Engineer: A lysine stands out at this site, on a target strand that pairs with the binder's third strand. The target is a Ysc84 actin-binding domain-containing protein from Prevotellaceae, and the design is a 64-residue minibinder.

Target: MTTEKLIKAIKDYERHALPISKNVFTGDNITAELIEKHCNRYGINCQGEQPILIVNDSIVGSFGGYGWTGLMITDKTLYYKCTKDSFLSGLVALSSKGIIPLEQVHTIAIGHHDTCFGTAYVGHQLVINNEVMGLLRMGGSIEYDEKAISQLTHIFKATR

Starting binder: MSEEEFVRQFVEAIIKEYRSDPGVKDVRVYPYPYRDEKGRKVVAAFVYANGKLVEIEIIRIPPQ

Computed backbone of the complex, before any changes:
């Protein structure tokens, strides 16, 4: 994936006035506060990188807030933090972080994933280069953010 | 960056994020480097907030 293809895909999506999720941030909607939060989440210094797209977690204070998730794509790198759908997910947050150079990102998909064993939560399954990374929590924990799934699906298909 | 420095930065970032939560009075993070089932170098961090295990974070260590 290239920066130019991603920016073009975002601009084309916005030009068509399609639905935009409150959990997906692009362009002027990316604030300094949001950048700092995501840089801290991935343990990086963002000073040398330009964020292009951020998928934010729902903010619920300390309620269910451990194991925060996110996706950030910069002009150089894709960063993610996902949770796992596992036996322990109702007791302890199980999280997976990753750092992928943008030129190594070939495909990204966001989908539905009903919880497995013993939980009432839904998750948005992140798939990068046909590998399942885990779940993003968008729009709360009990229902899907269908706008985010549609928006991100359109954008990421257009980067191919 | 060295593997040891990467792990240190990873732990420090977790501590910083947890300290931003006003409900967190204490945070402890215990990193455990290992190789996963695909032979990739990873770190599992066991995160305790206010004396209770609340999260296990796993990250792939970037190749040198």
């Amino acid at each position: 994936m290239t920066t130019e293809k991603l920016i073009k895909a975002i601009k084309d999506y916005e030009r068509h006035a399609l639905p935009i999720s409150k959990n997906v941030f692009t362009g002027d909607n990316i604030t300094a506060e949001l950048i700092e939060k995501h840089c801290n989440r991935y343990g990086i210094n963002c000073q040398g990188e330009q964020p292009i797209l951020i998928v934010n977690d729902s903010i619920v204070g300390s309620f269910g807030g451990y194991g925060w998730t996110g996706l950030m794509i910069t002009d150089k790198t894709l960063y993610y933090k996902c949770t796992k759908d596992s036996f322990l997910s109702g007791l302890v947050a199980l999280s997976s972080k990753g750092i992928i150079p943008l030129e190594q990102v070939h495909t990204i998909a966001i989908g539905h994933h009903d919880t497995c064993f013993g939980t009432a939560y839904v998750g948005h399954q992140l798939v990068i280069n046909n590998e399942v990374m885990g779940l993003l929590r968008m729009g709360g924990s009990i229902e899907y953010d269908e706008k985010a799934i549609s928006q991100l699906t359109h954008i990421f298909k257009a980067t191919r | 960056m060295s593997e040891e420095e990467f792990v240190r930065q990873f732990v420090e970032a977790i501590i910083k994020e947890y300290r931003s939560d006003p409900g967190v009075k204490d945070v402890r993070v215990y990193p455990y480097p290992y190789r996963d089932e695909k032979g990739r170098k990873v770190v599992a961090a066991f995160v305790y907030a206010n004396g209770k295990l609340v999260e296990i974070e796993i990250i792939r260590i970037p190749p040198q």

Analyst: That is target Lys97, with Lys81 nearby. All structures and outcomes here are computed, not measured.

Engineer: Every mutation is in the binder, and each variant is compared with the reference, the best design so far. What does Glu55→Thr do in strand 3?

Analyst: Predicted affinity decreases sharply. Glutamate forms a salt bridge with target Lys81 and hydrogen bonds to Ser95. Threonine, shorter and uncharged, keeps only the contact with Ala93.

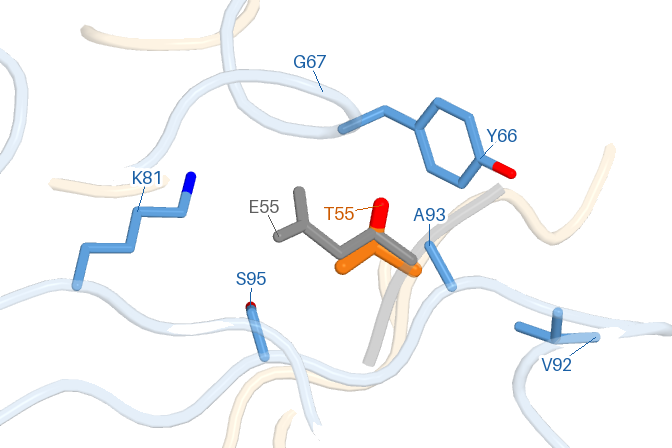
Glu55→Thr near target Lys81, Ala93 and Ser95, with the old side chain gray, the new one orange and target residues blue. The close-ups each come from a single predicted structure, whose polar contacts are dashed; some don't hold up in repeat predictions, and the text doesn't count them.

Engineer: And Ile14→Trp, in helix 1?

Analyst: It scores far below the reference. Isoleucine only grazes target Lys97, and tryptophan yields no reliable binding mode, perhaps because the ring is too bulky.

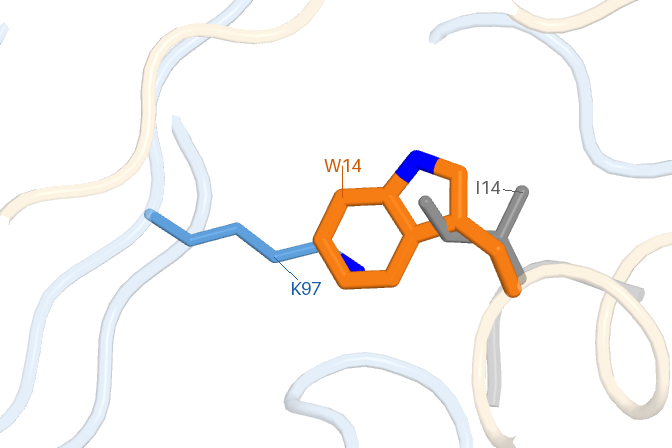
Ile14→Trp near target Lys97.

Engineer: What about Val54→Tyr, in strand 3?

Analyst: It is expected to hurt badly. Valine rests against target Tyr66 while its backbone pairs with Ala93. The variant cannot be placed reliably, so crowding is only a guess.

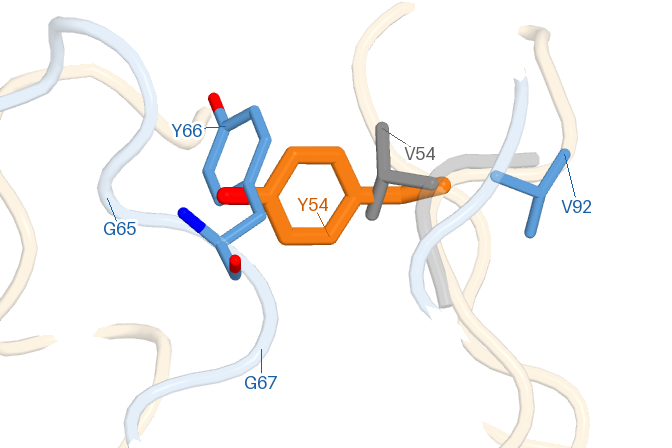
Val54→Tyr, laid onto the earlier pose, near target Tyr66 and Val92.

Engineer: How does Glu57→Gln fare on that strand?

Analyst: Predicted affinity increases, making this the reference. Glutamine trades salt bridges with target Lys81 and Lys97 for a hydrogen bond and packing with Lys97. Binder Glu17 switches from target Arg41 to those lysines, which may compensate, and binder Phe10 loses its packing against Lys97.

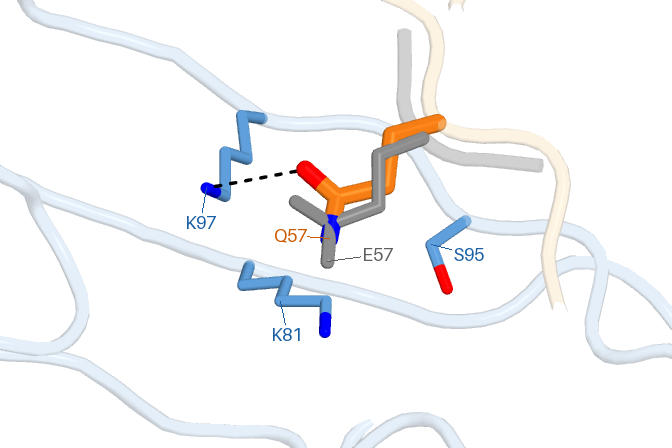
Glu57→Gln near target Lys81, Ser95 and Lys97.

Engineer: What of Glu55→Ile together with Ile56→Phe?

Analyst: The pair is predicted to be strongly deleterious, with no dependable pose. It removes the acid facing target Lys81 and enlarges the side chain against Val92 and Leu94. Either could be responsible.

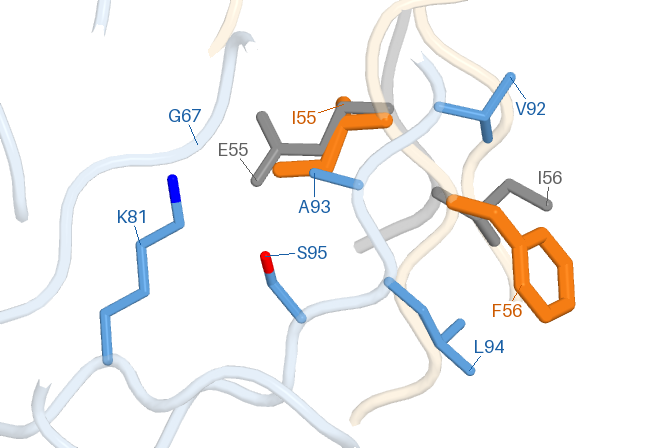
Glu55→Ile and Ile56→Phe, laid onto the earlier pose, near target Lys81, Val92 and Leu94.

Engineer: And Ala13→Gly, in the helix?

Analyst: It scores above the reference and replaces it. Alanine sits against target Gly43, whereas glycine just brushes Gly43 and Asn40. Losing the methyl may let the helix settle closer: binder Lys16 gains a hydrogen bond to the target's Ile44 backbone, and binder Ser20 meets Asn40.

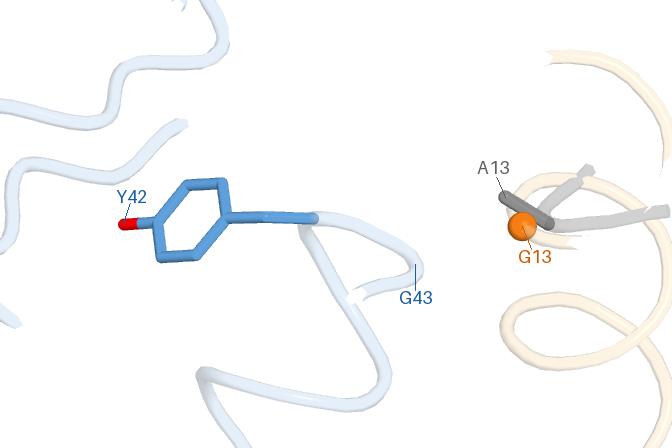
Ala13→Gly near target Tyr42 and Gly43.

Engineer: What happens with Gly23→Arg, in a loop?

Analyst: Predicted affinity decreases greatly. Glycine has no lasting target contact. Arginine reaches target Tyr66, but the new Lys16 and Ser20 contacts disappear, as does Glu17's bridge to Lys97. The loop may need glycine's flexibility.

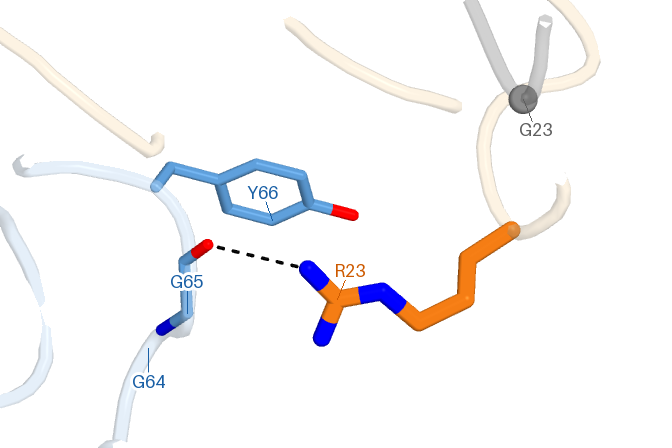
Gly23→Arg near target Gly64, Gly65 and Tyr66.

Engineer: And Arg60→Lys, in strand 3?

Analyst: That scores far below the reference. Arginine forms a salt bridge with target Glu131, while lysine finds no steady partner, and the helix contacts shift too. Arginine's reach and broad guanidinium group probably matter beyond its charge.

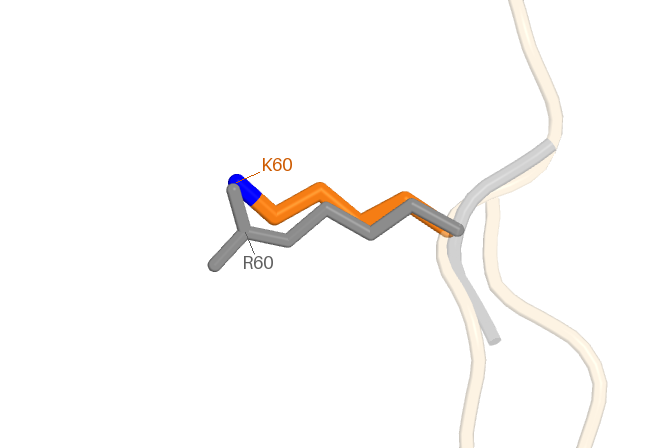
Arg60→Lys, with the old binder laid onto the new pose and no target residue close enough to draw.

Engineer: What about Lys52→Arg, earlier in that strand?

Analyst: It is predicted to be neutral, so the reference stays. Lysine has no persistent contact, and arginine's new hydrogen bond to the target's Leu91 backbone brings no evident gain.

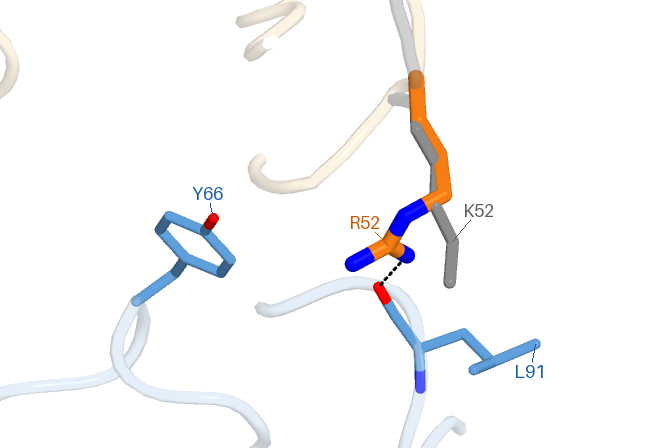
Lys52→Arg near target Tyr66 and Leu91.

Engineer: How about Leu53→Thr with Gln57→His?

Analyst: Together they are expected to hurt severely, and the pose becomes uncertain. Leucine covers target Val92 and glutamine hydrogen bonds to Lys97. Smaller, polar threonine or more rigid histidine could each fit poorly.

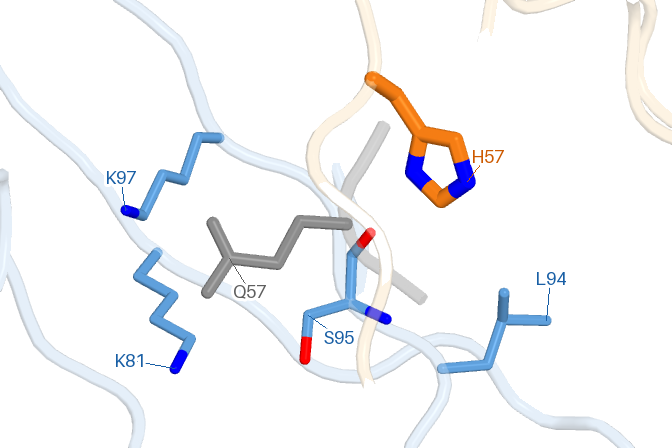
Gln57→His, laid onto the earlier pose, near target Lys81, Ser95 and Lys97.

Engineer: And Lys16→Leu in the helix, with Asn50→Tyr in a loop?

Analyst: Predicted affinity decreases. Lysine lies against target Asn40 and Gly43 and bonds to the Ile44 backbone. Leucine cannot donate that bond and only skims Asn40. Tyrosine adds a faint touch on Tyr66 where asparagine had none. The lost lysine contacts are a plausible cause, but neither mutation is isolated.

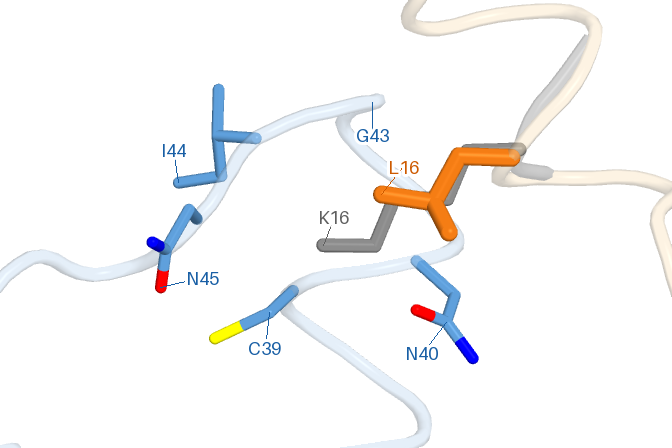
Lys16→Leu near target Asn40, Gly43 and Ile44.

Engineer: What of Ile14→Tyr in the helix, with Ile59→Val in strand 3?

Analyst: This variant scores far below the reference. Tyrosine reaches target Lys81, and valine keeps isoleucine's contact with Lys97, but binder Glu17 loses those lysines and Lys16 its hydrogen bond. As with tryptophan, a ring at 14 may disturb the helix, though valine could contribute.

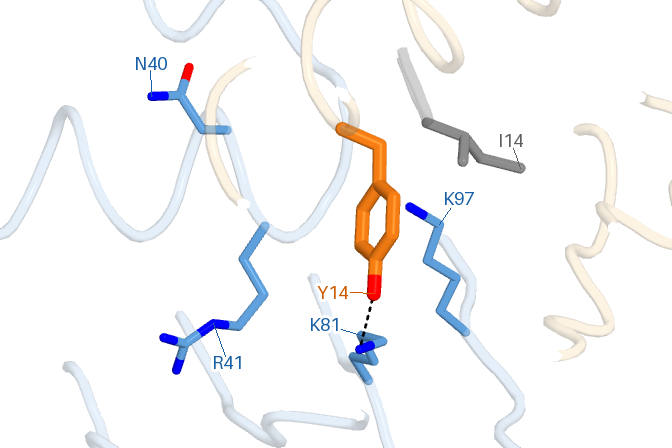
Ile14→Tyr near target Arg41, Lys81 and Lys97.

Engineer: And binder Arg40→Ile, in strand 2, with Leu53→Ala?

Analyst: They are predicted to be highly deleterious, leaving no trustworthy pose. One removes a charged partner for target Glu131, and the other trims the side chain covering Val92. Their effects cannot be separated.

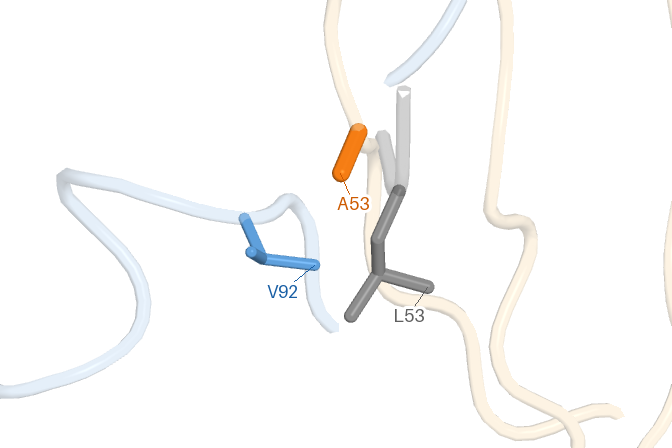
Leu53→Ala, laid onto the earlier pose, near target Val92.

Engineer: What does Ile56→Thr do?

Analyst: It is expected to hurt. Backbone pairing with target Ala93 and Ser95 survives, as does contact with Leu94, so the contacts alone don't explain it. A hydroxyl probably suits that nonpolar neighbor less well.

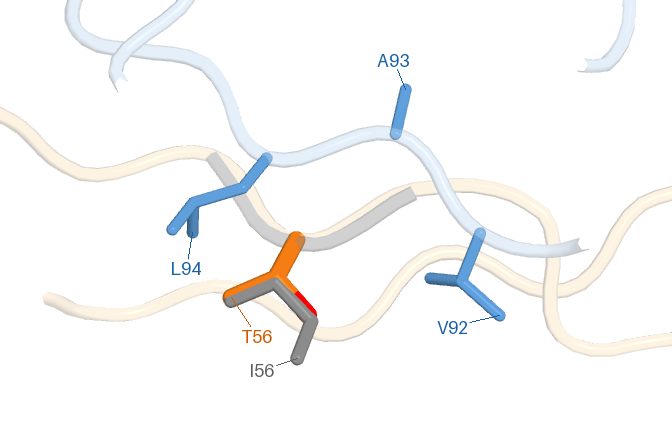
Ile56→Thr near target Val92, Ala93 and Leu94.

Engineer: And Asn50→Gln, in its loop?

Analyst: Predicted affinity is essentially unchanged, and the reference stays. Neither amide engages the target consistently.

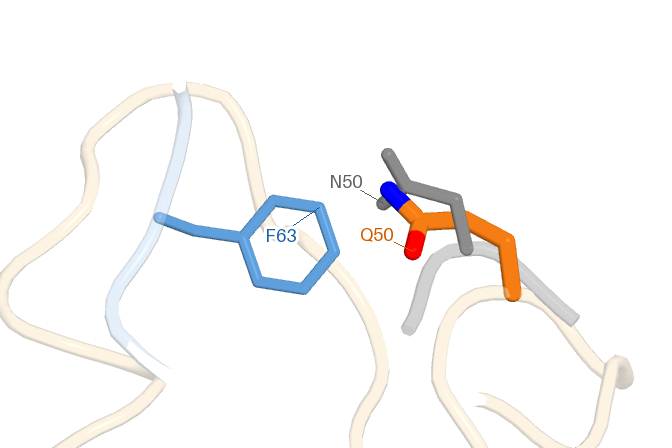
Asn50→Gln near target Phe63.

Engineer: What about Phe10→Gln in the helix, with Ile58→Leu in strand 3?

Analyst: The pair is predicted to be beneficial and becomes the reference. Phenylalanine only grazes target Lys97, whereas glutamine hydrogen bonds to it and to the backbones of Tyr42 and Gly43. Leucine keeps the strand pairing and adds contact with Leu94. Binder Phe6 and Tyr18 meet target Ile99 and Trp68, while Glu17 returns from the lysines to Arg41 and Lys16 loses its Ile44 bond. Neither mutation can be credited alone.

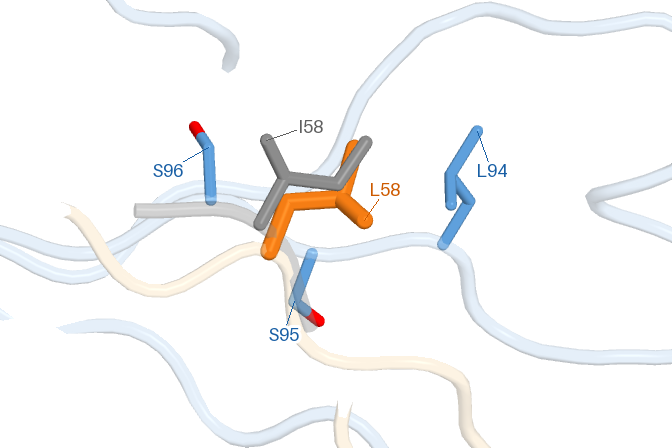
Ile58→Leu near target Leu94, Ser95 and Ser96.

Engineer: Which design is best overall?

Analyst: That one, which carries Phe10→Gln, Ala13→Gly, Glu57→Gln and Ile58→Leu. It scores far above the start, with a confidently modelled interface.

Final binder: MSEEEFVRQQVEGIIKEYRSDPGVKDVRVYPYPYRDEKGRKVVAAFVYANGKLVEIQLIRIPPQ

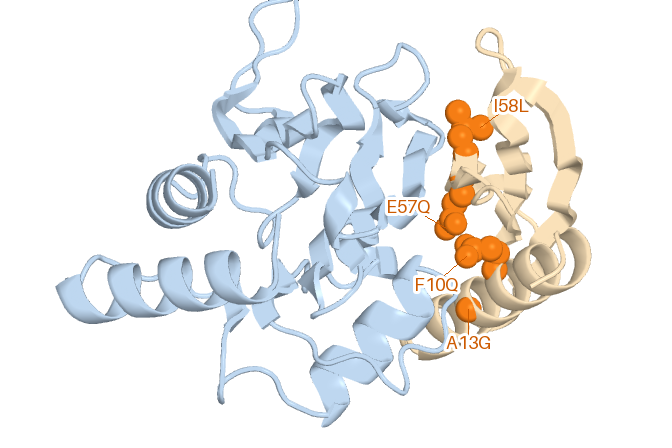
The final complex, with the target pale blue, the binder pale orange and side chains that differ from the start as orange spheres.

Engineer: So what does this target want from a binder?

Analyst: The predictions favor a strand paired with target Ala93, Ser95 and Lys97. On it, they favor compact Val54 against Tyr66 and aliphatic side chains at 53, 56 and 58 over Val92 and Leu94. Polar partners are specific: Glu55 for Lys81, neutral Gln57 for Lys97, and Arg60 for Glu131, which binder Arg40 also reaches.

In the helix, they favor glycine at 13 and, judging from paired mutations, hydrogen-bonding side chains at 10 and 16. Binder Glu17 meets target Arg41, and Tyr18 lies against Tyr66 and Trp68. Positions 50 and 52 tolerate conservative swaps.

The predictions argue against large rings at 14 or 54, arginine at 23, threonine at 55 or 56, and lysine at 60. Both variants that shrink Leu53 also fare badly, though each carries another mutation.